# A helical minibinder against an MmyB-like ligand-binding domain

The target is the MmyB-like transcription regulator ligand binding domain-containing protein from Protaetiibacter intestinalis, possibly just one domain of it, and the binder is a 67-residue miniprotein. Nothing here rests on measurement: every structure and every effect is predicted.

Target sequence: MPAFMYDKHMTVVAANSLARRLDRVFEPGNNLVLDAFRPRDGGPPDDADLRNKRDQAVAVLRASLRRHPEDGVFLDIVGELAATSAEFSSLWASTTPMKNTDTITFQLRPGESVKLTYHRLEASGRDGEVLVIFHPADQAATRVLDELITRHQGAAE

Starting binder: IRREVVRFQKENVERFARQGETKSQIKEKMNGILEVLLEVLRLRGYLRPGDKEYFERKIDKFIAEVN

A model of the two together, with the target as the first chain:
Amino acid sequence: MPAFMYDKHMTVVAANSLARRLDRVFEPGNNLVLDAFRPRDGGPPDDADLRNKRDQAVAVLRASLRRHPEDGVFLDIVGELAATSAEFSSLWASTTPMKNTDTITFQLRPGESVKLTYHRLEASGRDGEVLVIFHPADQAATRVLDELITRHQGAAE
Amino acid sequence: IRREVVRFQKENVERFARQGETKSQIKEKMNGILEVLLEVLRLRGYLRPGDKEYFERKIDKFIAEVN
């Protein structure tokens, strides 16, 4: 099953190959909240999936800042996003709680998507680090993941 | 470090079992989780020879203990 870990600043520190094949953002070194607010070309203006992703990214960032109020890296992230995105500023002022479990849709390629359920699991003994594990939300998602595993093994590297 | 990983494994096997997941579903998720944990241990210089097999045996033990 796809899995990755992020630190208190929402930077990916590790990911398995299946997670990296779902989305390039899971490559180590990428920041999940900065990616959520990157400019989108050709997307629908009223993308509810993107809005929900952004809302949850902000909720997670807000919760982490409350646990680490003296960490200067949060000021850099919040300052950049607030300066460049009115949507970020609006969501930052909200009180939406973060979800530890939800179902989301990944676009693997045009016309091919997969519904996955995630769990956010706190990594004991390391403050602010979170492991995310996905599993298929339905039978169609199970088949898509099985095909993704088979194609990876067939590509052999 | 091994104790922390094993505690995390046990907690999550038990969590997934309480959520009504099958032993097969739990094993698939715990294997994905372990791949990430092993990478983190390697990057931080904590990975020892035999750790992968040790943690795999712990997953199987904890899954066998849930009913």
């Amino acid at each position: 099953m796809p899995a990755f870990m992020y630190d208190k600043h929402m930077t990916v520190v590790a990911a398995n190959s299946l997670a990296r094949r779902l989305d390039r953002v899971f490559e180590p070194g990428n920041n999940l909240v900065l990616d959520a607010f990157r400019p989108r070309d050709g997307g629908p203006p009223d993308d509810a999936d993107l809005r929900n992703k952004r809302d949850q990214a902000v909720a997670v960032l807000r919760a982490s800042l409350r646990r680490h109020p003296e960490d200067g890296v949060f000021l850099d992230i919040v300052g950049e996003l607030a300066a460049t995105s009115a949507e970020f500023s609006s969501l930052w002022a909200s009180t939406t709680p973060m979800k530890n479990t939800d179902t989301i849709t990944f676009q693997l390629r045009p016309g091919e998507s997969v519904k996955l359920t995630y769990h956010r699991l706190e990594a004991s003994g390391r403050d602010g680090e979170v492991l995310v594990i996905f599993h298929p939300a339905d039978q169609a998602a199970t088949r898509v993941l099985d095909e993704l595993i088979t194609r990876h093994q067939g590509a052999a590297e | 470090i091994r104790r922390e990983v094993v505690r995390f494994q046990k907690e999550n096997v038990e969590r997934f079992a309480r959520q009504g997941e099958t032993k097969s579903q739990i094993k698939e998720k715990m294997n994905g989780i372990l791949e990430v944990l092993l990478e983190v241990l390697r990057l931080r210089g904590y990975l020892r020879p035999g750790d992968k097999e040790y943690f795999e045996r712990k997953i199987d033990k904890f899954i066998a203990e849930v009913n």

The starting design lays two helices across a patch made mostly of target β-strands. From helix 1, F8 touches the target's L121, A123 and L131, N12 and R15 lean on L121, and F16 meets H119.

Helix 2 begins its run across the site with E28 against the target's M1 and K29 over I133 and H135. The binder's I33, V36, L37 and V40 form a nonpolar stripe covering the target's A3, F4, M5, A14, A15, L131 and I133. Alongside it, binder E35 hydrogen-bonds to target N16, E39 rests on target A14, and R44 forms a salt bridge with target E129.

Each mutant is compared with the parent sequence, meaning the best design up to that point.

## 1. F8->Y/K29->H/I33->L

This triple mutant is predicted to bind much more weakly than the parent sequence, which stays in place. It has no reliable docked position, so only the old contacts can guide us. All three substitutions touch the target's nonpolar patch: a hydroxyl is added near L121 and L131, a ring replaces a flexible chain over I133, and a branch moves above L131. Any of them could spoil the fit.

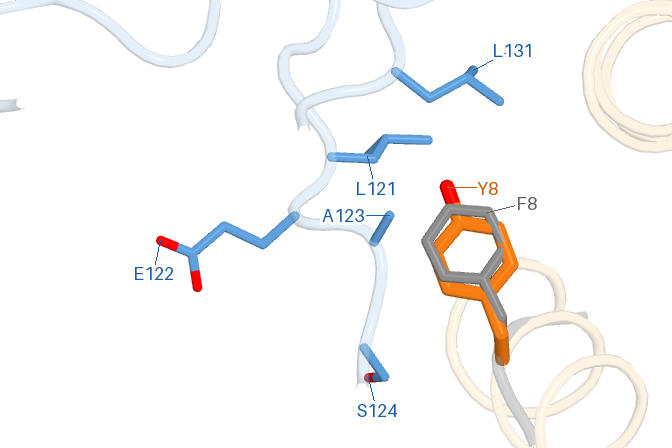
F8->Y, laid onto the parent's pose near target L121, A123 and L131, with the old side chain gray, the new one orange and target residues blue. Throughout, dashed lines are the polar contacts of just the one model drawn; a bond that most other predictions lack is treated as absent in the text.

## 2. E35->H

The way I see it, E35->H is a large loss for predicted binding, and it is not kept. The parent's glutamate both lies against target N16 and hydrogen-bonds to it, whereas the mutant cannot be placed with confidence. I infer that the bulkier, stiffer imidazole is a poor match for the space beside that asparagine.

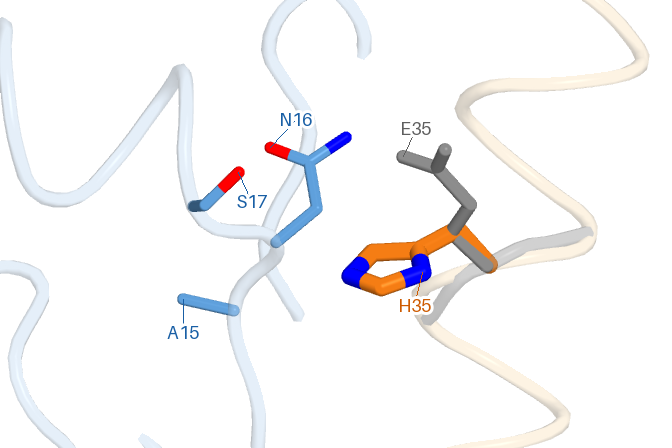
E35->H, overlaid on the parent's pose beside target A15, N16 and S17.

## 3. R18->K/Q19->E/E39->D

Together, R18->K/Q19->E/E39->D strongly disfavor binding in the model, leaving no convincing complex, and are dropped. In the parent, R18 has no lasting target contact, Q19 grazes target H119, and E39 rests on target A14. Aspartate holds its charge closer to the helix, perhaps awkwardly near that alanine, but the new charge at position 19 is also a suspect.

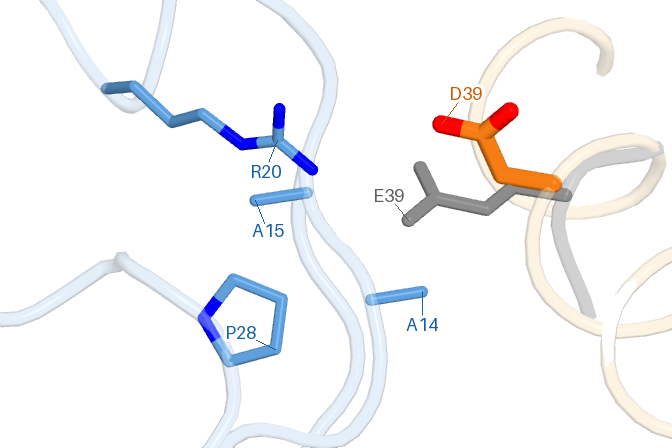
E39->D, overlaid on the parent's pose with target A14, A15, R20 and P28.

## 4. V40->I

Engineered into the parent sequence, V40->I is predicted to loosen binding sharply, so valine stays. V40 sits against target M5 at one end of the nonpolar stripe. Isoleucine adds just one carbon, yet the mutant finds no dependable placement. The likely reading is that there is little spare room here.

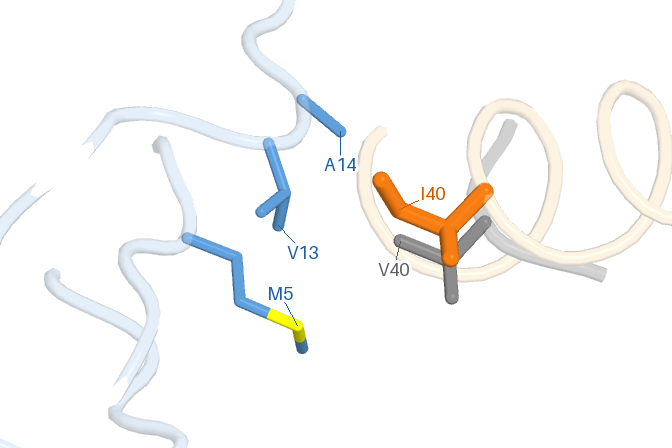
V40->I, overlaid on the parent's pose near target M5, V13 and A14.

## 5. E35->A/E39->D/L43->I

Binding of E35->A/E39->D/L43->I is computed to be far weaker than the parent's, again without a trustworthy pose, and the set is discarded. Alanine cannot make the side-chain hydrogen bond to target N16, and isoleucine introduces β-branching where L43 only brushes target V13. E39->D appears in both this mutant and mutant 3, but never alone, so its share is unknown.

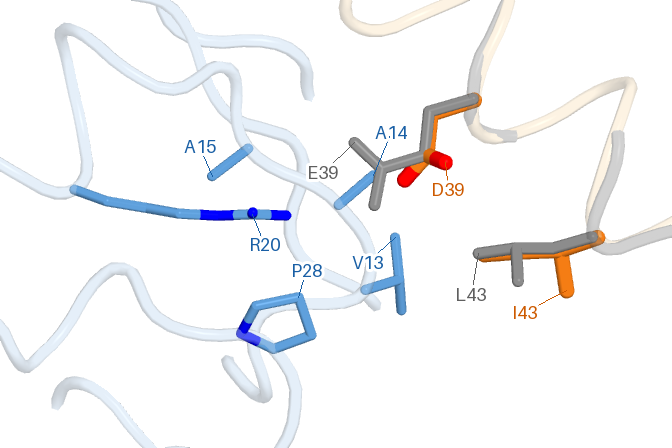
E39->D and L43->I, overlaid on the parent's pose with target V13, A14, A15, R20 and P28.

## 6. E28->L

I read E28->L as a gain for predicted binding, and this mutant becomes the parent sequence. Both side chains lie against target M1, so the partner is unchanged. What changes is that a carboxylate no longer sits beside a nonpolar methionine. Removing that charge may matter as much as anything leucine adds.

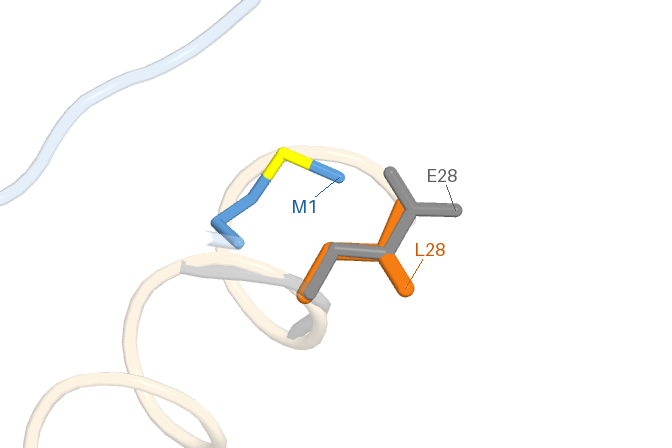
E28->L beside target M1.

## 7. K29->L

K29->L, within the binding face, favors binding in the model and is carried forward. In the current parent, the lysine lies across target I133 and H135 and hydrogen-bonds to H119. Leucine gives up that bond, keeps I133 and H135, and also reaches M1. Compact nonpolar packing is apparently worth more here than the polar contact, and it avoids the cost of partly burying a charge.

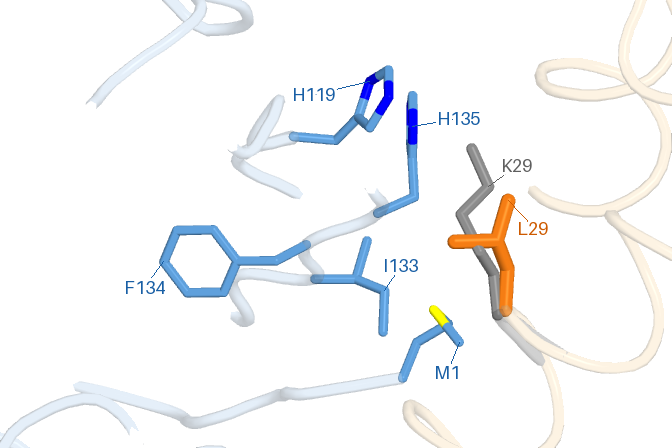
K29->L among target M1, H119, I133, F134 and H135.

## 8. R42->E

R42->E is expected to preserve binding, and the parent sequence is unchanged. Neither side chain makes a steady contact with the target, which probably explains why a full charge reversal passes unnoticed. Elsewhere, binder F8 loses a contact it has in this parent with target E122, at no evident cost.

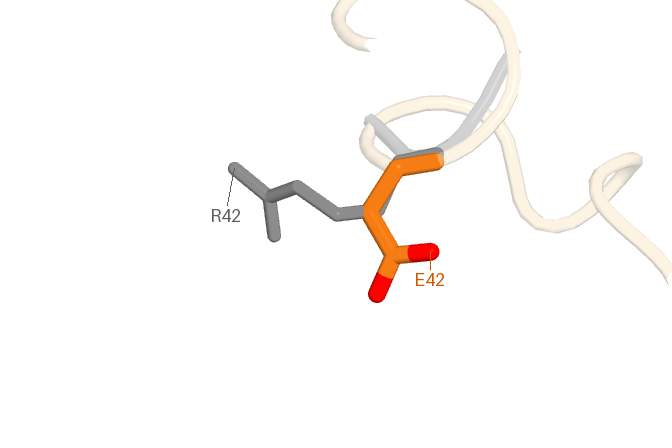
R42->E, with no target residue close enough to be drawn.

## 9. F16->H

The F16->H mutant has far weaker predicted binding than the parent, so phenylalanine remains. Histidine still meets target H119, but farther along helix 1, R15 loses target L121 and F8 loses target E122. I suspect the smaller, more polar ring seats this helix less well, although the contacts account only partly for so large a drop.

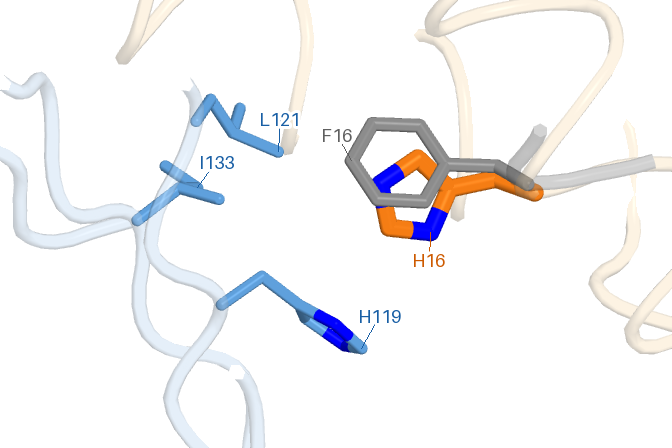
F16->H with target H119, L121 and I133.

## 10. F8->E

To my eye, F8->E is a non-event for predicted binding, and it is not adopted. The phenyl ring touches target L121, E122, A123 and L131. Glutamate retains only A123 of these, but now lies against S124 and hydrogen-bonds to both its side chain and its backbone. The polar contacts seem to offset the lost packing, so an aromatic ring is not essential here.

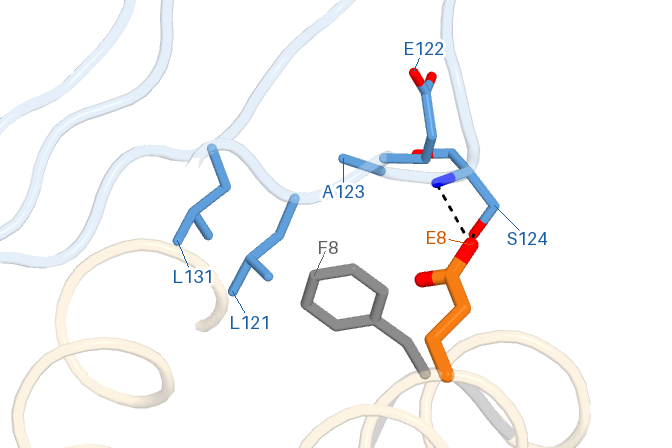
F8->E with target L121, E122, A123, S124 and L131.

## 11. I1->S/E21->F/Y46->Q

The combination I1->S/E21->F/Y46->Q is predicted to favor binding, and all three substitutions enter the parent sequence. All lie in binder loops, and positions 1 and 46 have no persistent target contact before or after. E21 only skims target H135, whereas F21 settles against both H119 and H135. An aromatic ring suits histidine faces, making F21 the plausible source of the gain, though it is not tested alone.

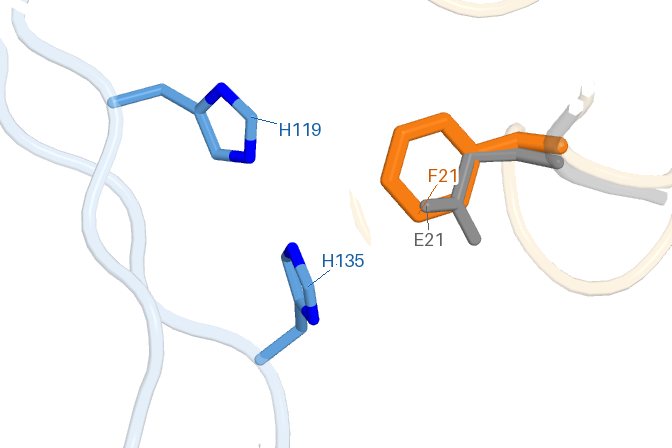
E21->F beside target H119 and H135.

## 12. E39->S

Introduced into the new parent, E39->S preserves computed binding and is not taken forward. Glutamate rests on target A14, while the short serine hardly reaches it. Neither that contact nor the negative charge seems to contribute much. If aspartate does harm in mutants 3 and 5, shortness alone is unlikely to be the reason.

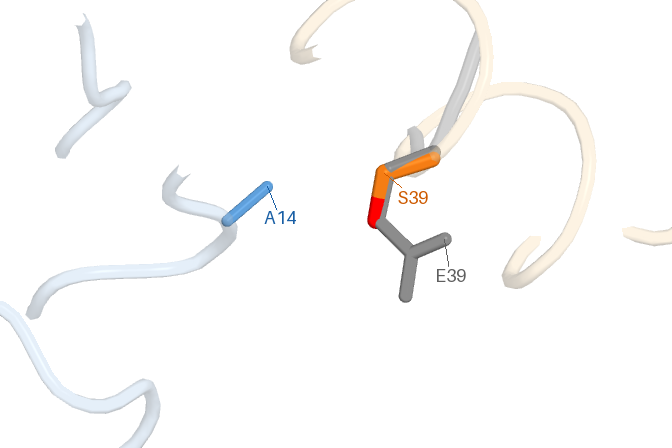
E39->S beside target A14.

## 13. F21->T/E35->S/R44->Y

F21->T/E35->S/R44->Y is predicted to bind much more weakly than the parent and is set aside. T21 loses hold of both target histidines. S35 still hydrogen-bonds to target N16 but no longer packs against it. Y44 trades the salt bridge with target E129 for contact with R126. With three sites altered, I cannot apportion the loss.

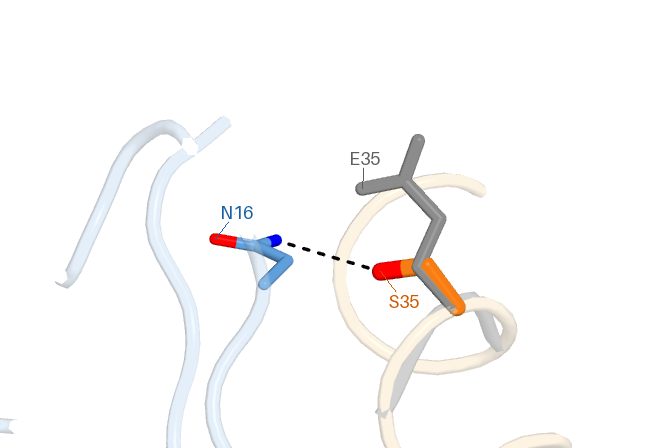
E35->S beside target N16.

## 14. R44->K

I see R44->K as making no real difference to predicted binding, and arginine stays. Lysine keeps the positive charge but makes only a glancing contact with target E129, in place of the salt bridge. That bridge therefore looks dispensable, although a nearby positive charge could still help.

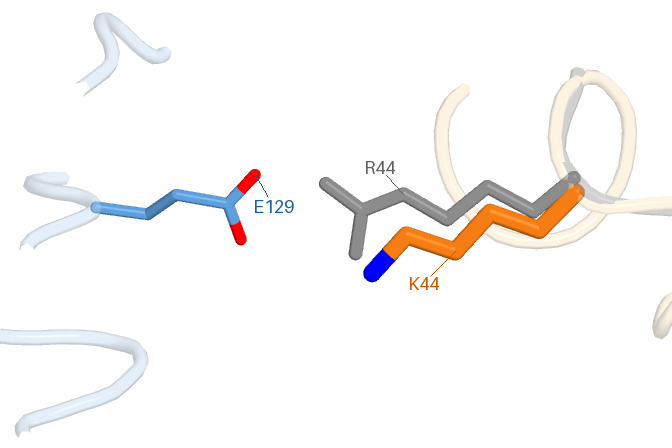
R44->K beside target E129.

## 15. I33->M

I33->M, in the middle of the interface, has a neutral influence on modelled binding and is not retained. Methionine covers the same target L121, L131 and I133 as isoleucine does in this parent. Binder G32 gains a backbone hydrogen bond to target N16, and V36 picks up target M5, without net benefit. A flexible nonpolar chain seems to fill this space equally well.

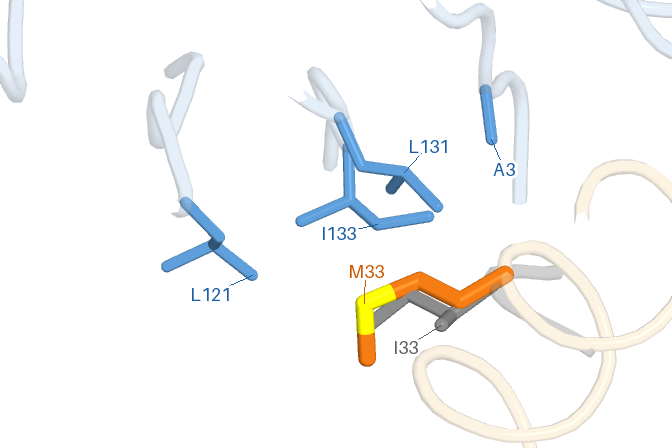
I33->M with target A3, L121, L131 and I133.

## 16. L28->N

Placed in the parent sequence, L28->N is predicted to leave binding about the same, so leucine is kept. Asparagine scarcely reaches target M1, against which leucine rests. This suggests that the gain in mutant 6 owes more to removing glutamate than to nonpolar packing, although the parent has changed in between.

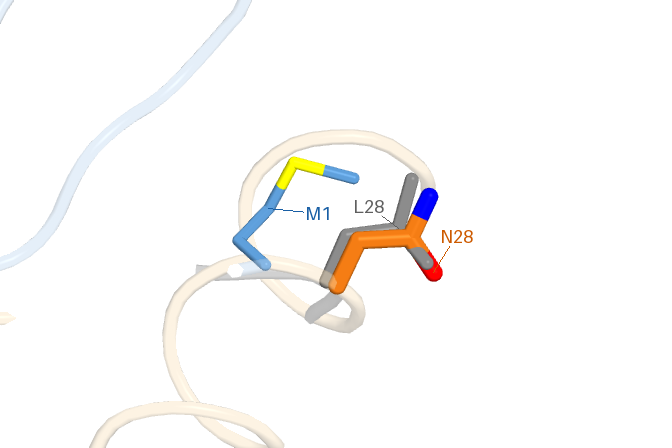
L28->N beside target M1.

## What this target wants

The best design overall is mutant 11, which carries I1->S/E21->F/E28->L/K29->L/Y46->Q. It is predicted to bind far better than the starting design, with a confidently modelled interface.

Final binder: SRREVVRFQKENVERFARQGFTKSQIKLLMNGILEVLLEVLRLRGQLRPGDKEYFERKIDKFIAEVN

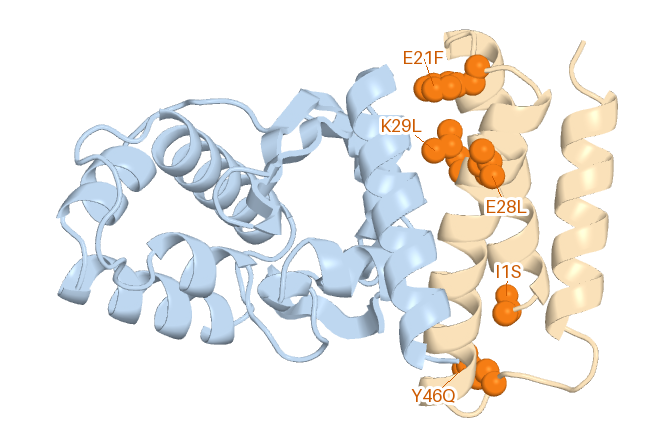
The final complex, with the target pale blue, the binder pale orange and the side chains that differ from the start as orange spheres.

The predictions favor a nonpolar face on binder helix 2, with L29, I33, V36, L37 and V40 covering the target's strands from I133 and L131 across to A14 and M5. Leucine is preferred over lysine at 29, position 33 accepts isoleucine or methionine, and position 40 prefers valine to the larger isoleucine. V36 and L37 are never varied, so their importance is inferred from contacts alone.

Beside this face, the models favor phenylalanine at binder position 16 against target H119, and probably at 21 against H119 and H135. They also favor an uncharged residue at 28, near target M1, and glutamate at 35, where it both packs on and hydrogen-bonds to target N16. The periphery is more forgiving, accepting phenylalanine or glutamate at 8, glutamate or serine at 39, either charge at 42, and arginine or lysine at 44.

The substitutions the predictions most clearly warn against are histidine at 16 or 35 and isoleucine at 40, along with a return to the original charged residues at 28 and 29. Aspartate at 39 deserves caution too, though it is seen only alongside other changes.